Scientist: The target is a YopX protein domain-containing protein from an unclassified Roseburia, possibly just one domain of it: MKTLGKIAIYQGTEYEFRKKTDGSYALYSDDIKSLEAGFRRISEKEEKFMKIITLDEVEGVFEKETEVIYGGDTFIGSVIQGSKIMLYTRNVPLGQKYNMTMRDKDEFYKYVELKDVDCIVQKWTPCEKIV

The starting binder is a nanobody, numbered sequentially along its chain like the target: QVQLQESGGGLVQAGGSLRLSCKASGIAVSTFMMTWYRQAPGKERELVALILTSGNIRTVDSVKGRFTISRDNVQNTVYLEMNNLKPEDTAVYYCNANRVKDGLNYWGQGTQVTVSS

Here is the predicted structure of the unmutated complex.
Amino acid sequence: MKTLGKIAIYQGTEYEFRKKTDGSYALYSDDIKSLEAGFRRISEKEEKFMKIITLDEVEGVFEKETEVIYGGDTFIGSVIQGSKIMLYTRNVPLGQKYNMTMRDKDEFYKYVELKDVDCIVQKWTPCEKIV
Amino acid sequence: QVQLQESGGGLVQAGGSLRLSCKASGIAVSTFMMTWYRQAPGKERELVALILTSGNIRTVDSVKGRFTISRDNVQNTVYLEMNNLKPEDTAVYYCNANRVKDGLNYWGQGTQVTVSS
């Protein structure tokens, strides 16, 4: 499941949504079951699938943001990898409080165990413009 | 031209109920994704509930079981039924109409909901 970025609802299922450089629109999946919906495998090494679509085939496009409450503080949840989730914030005091790894001058991240997270809340914002 | 007009807000005691209405003109609500948002003072606007053109709905966890979105295509109106209201539900509630395929996006002016303890 995608934790951050653009998604579209296609035939009742959410998929990662992107506008390709050639101007076409594509859905992406990492689930082999998407082959049954007409997706094509796009990687020899990974479970990655894609389908070219038109905008009238989707019910809606959303910006998805996953919030993670950890230690009573709020972070953006980015990548889930095994039993861990990557916390992300641009809040410098928060990054310092949790001894997070700094990337660039104001981006902080830290992998934490999912079992130690207080809760996960997903936010969906409808996209006003398709880029 | 296109208007979304919210109504049904007001002052209510905790535990009470309100029904918000979003009357549309200039568009058919059945062809848009219709969404209720709310914004409390000093906070960012947040999604509350939405209804897709298919009729499928989504409701955020904080109001699930208490709030219900619905659509009446004959009256061209979207509703938000709010039950068991809490002080933290106090906000301005906005109706939004969005249609991806042609990039249309419309907002109402909002209606105030105030829940007193």

Where is the site?

Colleague: It lies mostly on target strands, taking in Ile9, Glu14, Glu59 to Phe62 and Lys123 to Thr125, with nearby loop and helix residues. Structures and binding outcomes here are all computer predictions, not measurements. Each variant is built on and compared with the template, the best design so far.

Scientist: Take Met33→Ser in CDR1 with Arg58→Gln in CDR2. Is that an upgrade?

Colleague: The starting nanobody has no reliable placement on the target, so its contacts are unknown. No, this is a predicted downgrade. The variant can't be placed either, and neither edit can be singled out.

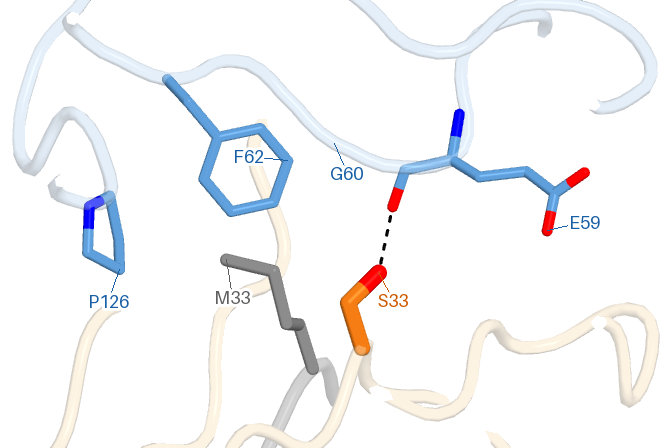
Met33→Ser near target Glu59, Phe62 and Pro126, with the old side chain gray, the new one orange and target residues blue. The close-ups each come from a single predicted structure, whose polar contacts are dashed; a bond that most other predictions lack is treated as absent in the text.

Scientist: With Met33→Phe and, in CDR3, Val100→Thr, would it lose grip?

Colleague: Neither original residue has known partners. Yes, its modelled grip loosens. One edit adds a ring and the other a hydroxyl, but the pose is too uncertain to say which matters.

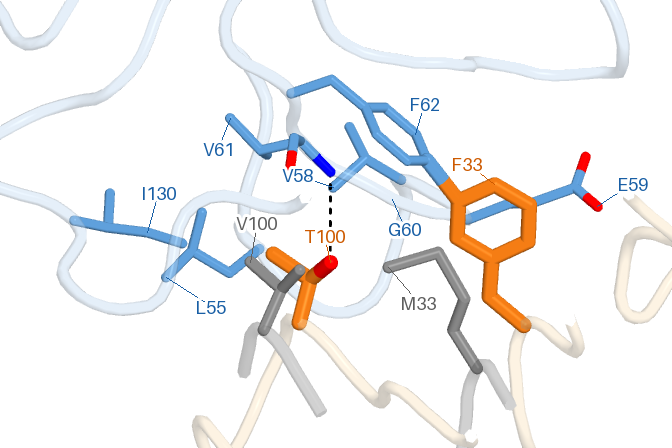
Val100→Thr and Met33→Phe with target Val58, Val61, Phe62 and Ile130.

Scientist: What is the net effect of Asn105→Leu in CDR3?

Colleague: Asn105's contacts are undefined. No net effect is predicted from trading its amide for a hydrocarbon, and no clear pose emerges.

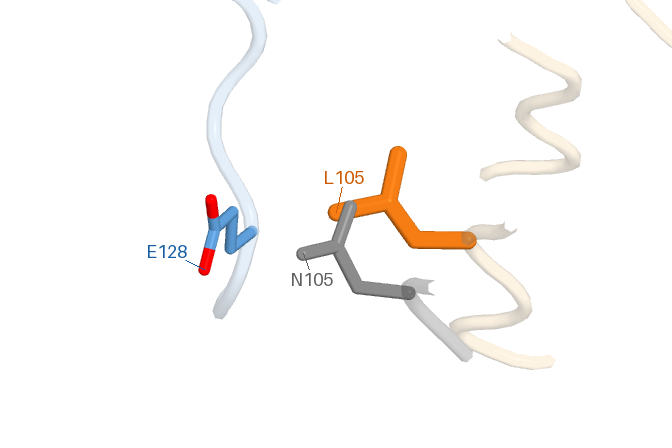
Asn105→Leu beside target Glu128.

Scientist: Should I worry that Asn105→His might wreck binding?

Colleague: No, replacing that same asparagine is predicted to leave binding alone. Placement stays uncertain, with no sign of a preference for a polar ring.

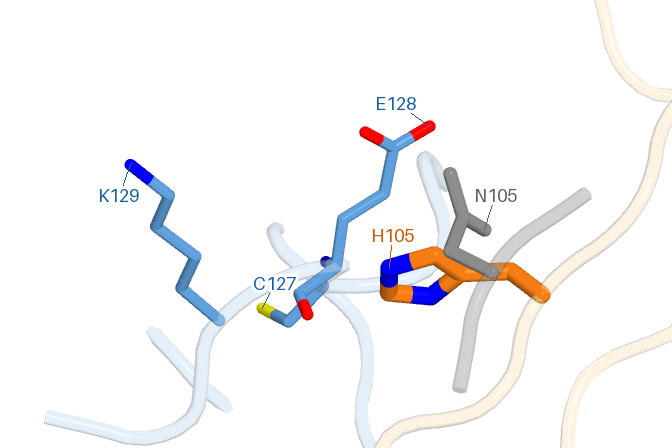
Asn105→His with target Cys127, Glu128 and Lys129.

Scientist: Does Thr53→Ser in CDR2, with Asn105→Thr, make a stronger binder?

Colleague: Neither starting residue can be assigned a contact. No, it's expected to bind about as well. Ser53 grazes target Glu59, while Thr105 rests against target Glu128 and hydrogen-bonds to its backbone. Those contacts apparently add little.

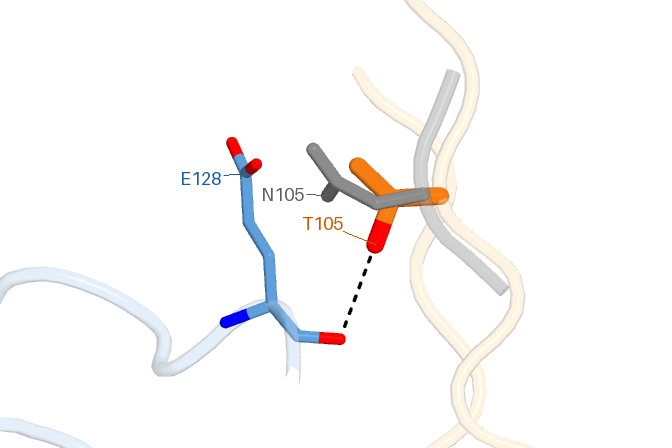
Asn105→Thr beside target Glu128.

Scientist: Is Asn98→Tyr in CDR3, with Asn105→Ala, an upgrade?

Colleague: Both asparagines lack established partners. No, more of a predicted sidegrade. Tyr98 lies against target Cys127 and Glu128, hydrogen-bonding to the Cys127 backbone, and Ala105 just brushes Glu128. Again, touching this stretch brings no evident gain.

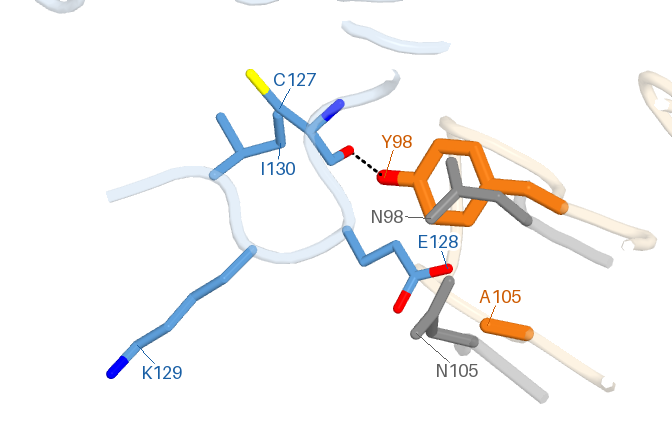
Asn98→Tyr and Asn105→Ala with target Cys127 to Ile130.

Scientist: Would Thr53→Ile loosen the grip?

Colleague: What Thr53 touches is unknown. No, the computed grip stays the same. The pose remains unresolved, but the threonine hydroxyl seems dispensable.

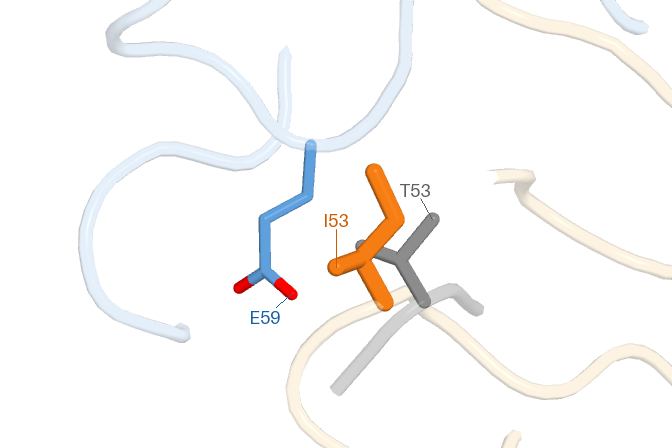
Thr53→Ile near target Glu59.

Scientist: And the net effect of Leu52→Asn, next door in CDR2?

Colleague: Leu52 has no assignable contacts in this template. The prediction is a net loss, with no dependable pose. Asparagine is similar in size but polar, so hydrophobic character may matter here.

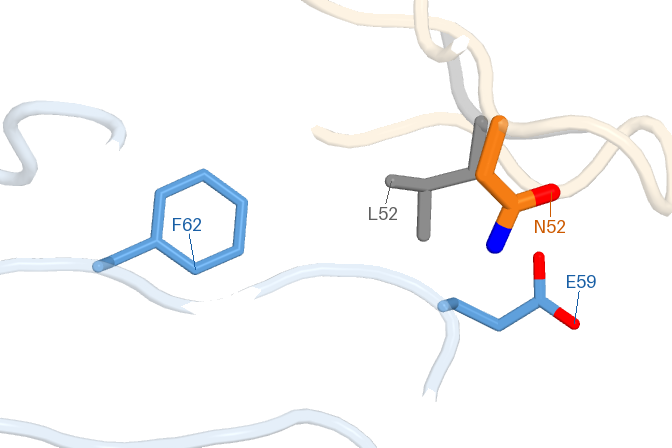
Leu52→Asn near target Glu59 and Phe62.

Scientist: I'm worried about Met33→Ile with Val100→Phe. Should I be?

Colleague: The old residues' partners remain unknown. No, predicted binding hardly moves. Ile33 skims target Glu59, Gly60 and Pro126, while Phe100 covers target Leu55, Val58, Gly60, Val61 and Ile130. That nonpolar patch plausibly suits phenylalanine, though the edits could be masking each other.

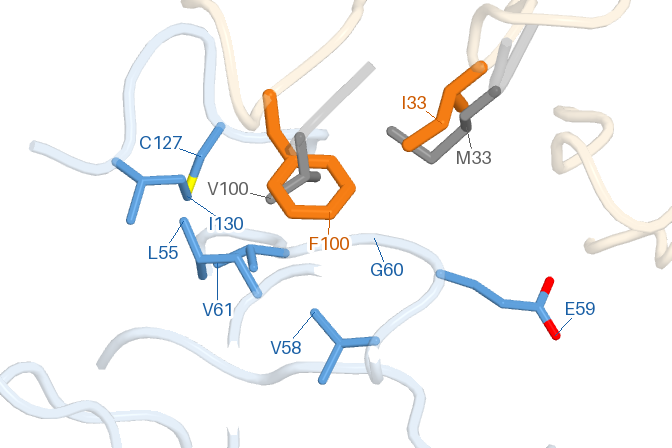
Val100→Phe and Met33→Ile with target Leu55, Val58, Val61 and Ile130.

Scientist: Is the Met33→Tyr variant a stronger binder?

Colleague: Met33's neighbours are still undefined. No, it's predicted to be weaker, and it can't be placed reliably. Together with the earlier phenylalanine variant, that suggests an aromatic ring fits poorly here.

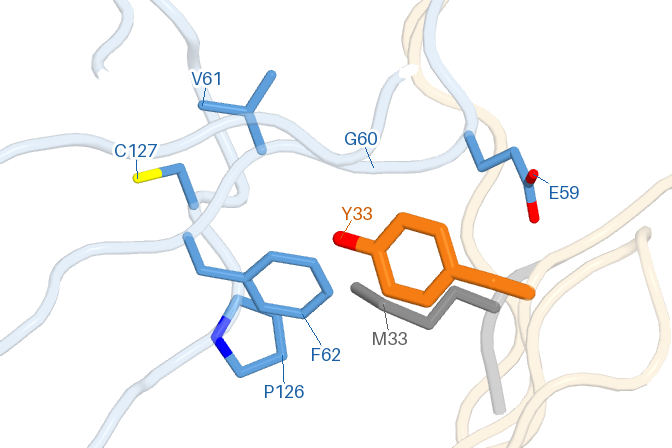
Met33→Tyr with target Glu59, Phe62 and Pro126.

Scientist: Is Leu52→Met an upgrade?

Colleague: We still can't say what Leu52 touches. No, it models as a sidegrade, again without a settled pose. Methionine may substitute where asparagine can't because it stays hydrophobic.

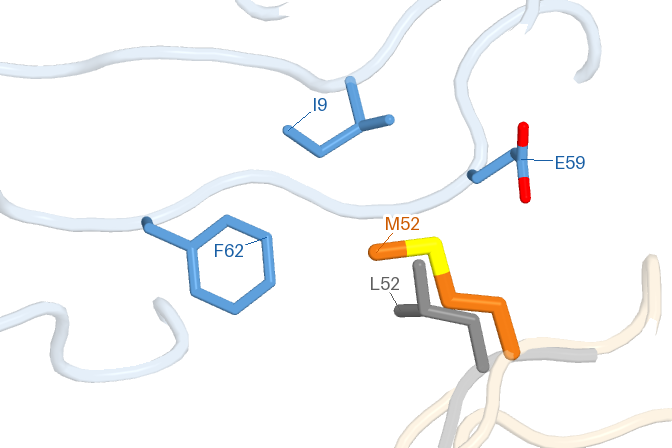
Leu52→Met near target Ile9, Glu59 and Phe62.

Scientist: Would Met33→Leu cost it grip?

Colleague: This replaces the same unplaced methionine. No, the predicted grip tightens, and this becomes the template. Leu33 nestles against target Phe62 and Pro126. Its shape probably matters as well as its hydrophobicity: leucine is less flexible than methionine, smaller than the aromatics and branched farther from the backbone than isoleucine.

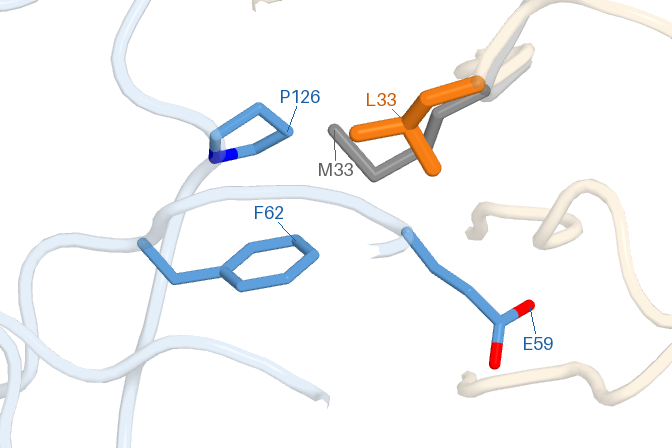
Met33→Leu with target Glu59, Phe62 and Pro126.

Scientist: On that template, what is the net effect of Arg58→Lys?

Colleague: Arg58 forms a salt bridge with target Glu14 and leans on target Trp124. A net loss is predicted, and the pose becomes unreliable. Positive charge alone evidently isn't enough; lysine may pack less well against the tryptophan.

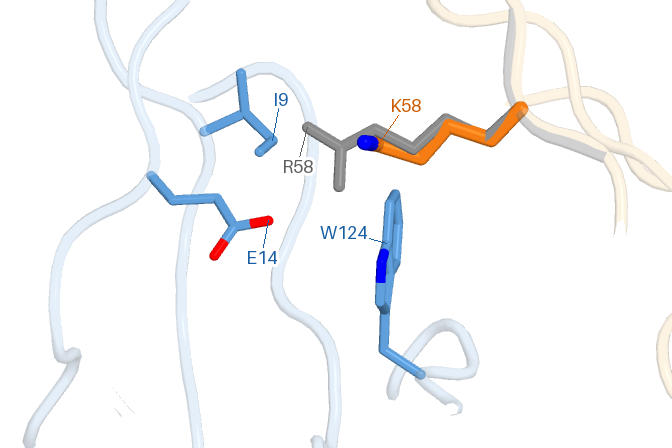
Arg58→Lys, laid onto the earlier design's pose, with target Ile9, Glu14 and Trp124.

Scientist: Should I fear for binding with Val29→Phe in CDR1 plus Asn105→Ala?

Colleague: Val29 makes no lasting target contact, while Asn105 touches and hydrogen-bonds to target Glu128. No, the pair is predicted to enhance binding, and both edits join the template. Phe29 has no consistent contact either, and Ala105 still touches Glu128 without the hydrogen bond. The contacts don't explain the gain or show which edit supplies it.

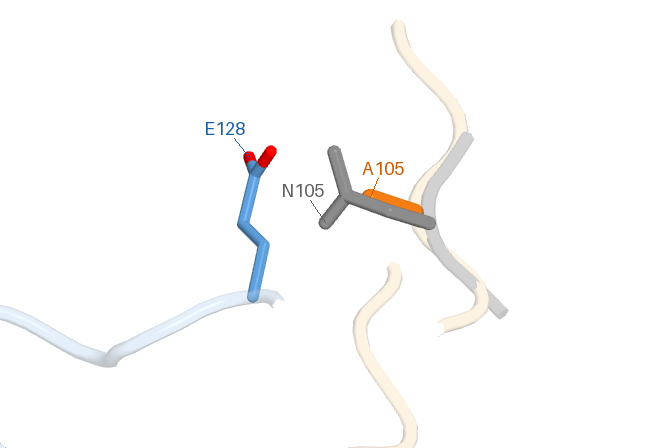
Asn105→Ala beside target Glu128.

Scientist: Does Leu52→Asn make a stronger binder on this template?

Colleague: Here Leu52 sits against target Ile9 and Glu59. No, predicted binding is far weaker, and the pose is no longer trustworthy. An amide is probably a poor substitute for leucine against nonpolar Ile9, consistent with methionine being tolerated.

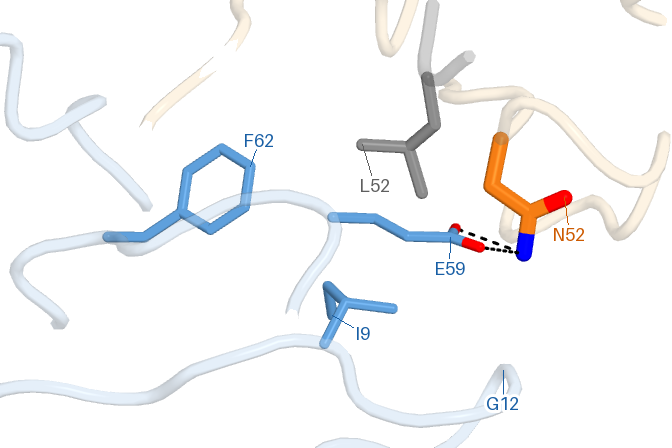
Leu52→Asn with target Ile9, Gly12, Glu59 and Phe62.

Scientist: Is Arg58→Ile with Asn98→Gln an upgrade?

Colleague: Arg58 has its salt bridge to target Glu14 and its contact with Trp124; Asn98 touches target Glu128 and hydrogen-bonds to its backbone. Yes, a large predicted upgrade, so both edits enter the template. Ile58 keeps the Trp124 contact without any salt bridge. Gln98 meets target Gly60 and Ile130 and hydrogen-bonds to the Val61 backbone.

The pose also shifts. Binder Tyr37, in the framework, picks up target Phe62, Thr125 and Pro126, while binder Leu33 leaves Phe62 and Pro126, and binder Leu47 leaves Pro126. Glutamine's extra reach and isoleucine's nonpolar surface may favor this seating, but their contributions can't be separated.

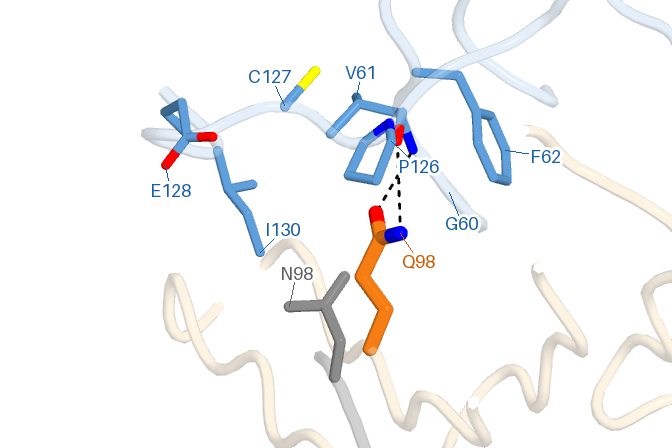
Asn98→Gln with target Gly60, Val61, Glu128 and Ile130.

Scientist: With Val100→Tyr, would it lose grip?

Colleague: Val100 sits on target Val58, Gly60, Val61 and Ile130. Yes, the modelled grip loosens sharply, and no reliable pose remains. Tyrosine may push a hydroxyl into a nonpolar patch or crowd it. Bulk alone is an uncertain explanation, since phenylalanine was tolerated, albeit with another edit on an earlier template.

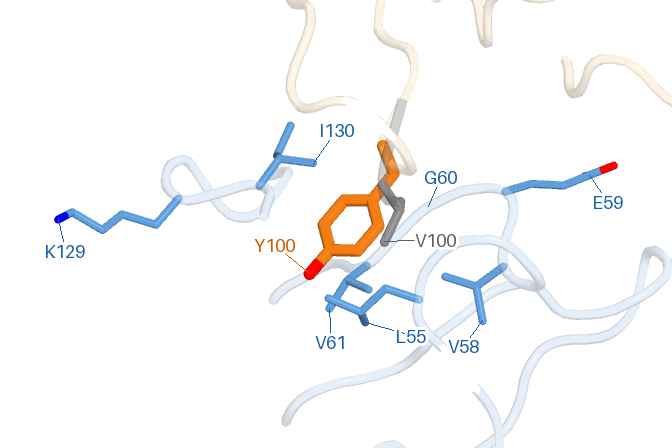
Val100→Tyr with target Leu55, Val58, Val61 and Ile130.

Scientist: Which design comes out best overall?

Colleague: The one carrying Val29→Phe, Met33→Leu, Arg58→Ile, Asn98→Gln and Asn105→Ala: QVQLQESGGGLVQAGGSLRLSCKASGIAFSTFLMTWYRQAPGKERELVALILTSGNIITVDSVKGRFTISRDNVQNTVYLEMNNLKPEDTAVYYCNAQRVKDGLAYWGQGTQVTVSS

It is predicted to bind far better than the start, with moderate confidence in the interface.

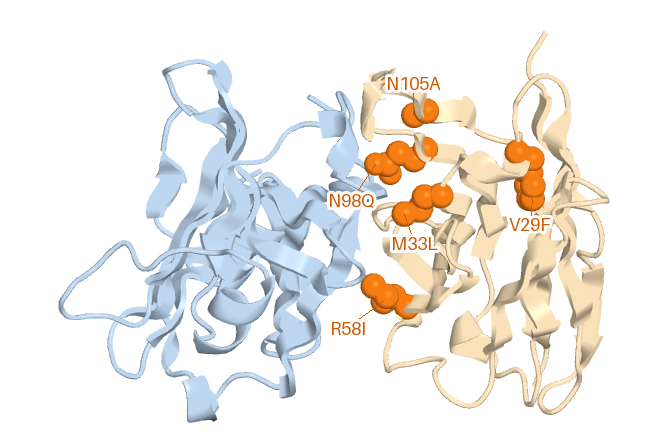
The whole final complex, with the target pale blue, the binder pale orange and side chains that differ from the start as orange spheres.

Scientist: So what does this target want from a binder?

Colleague: The predictions favor mostly nonpolar packing, anchored by backbone hydrogen bonds. In CDR2, that means Leu50 on target Ile9 and Phe62, a hydrophobic residue at 52 on Ile9 and Glu59, and Ile58 on Trp124. In CDR3, they favor Val100 on the patch around target Val61, with Gln98 reaching that residue's backbone and Lys101 touching target Asp56.

The framework also carries much of the interface. Binder Tyr37, Arg45 and Trp107 gather on target Pro126, binder Leu47 pairs backbone to backbone with target Trp124, and binder Glu46 forms a salt bridge with target Lys123, though binder Lys43 puts a like charge nearby.

Leucine is the favored choice at binder position 33, although its contacts don't survive the shift, and 53 and 105 seem permissive. The predictions argue against asparagine at 52, lysine at 58, tyrosine at 33 or 100 and, less certainly because the edits were paired, serine or phenylalanine at 33, glutamine at 58 and threonine at 100.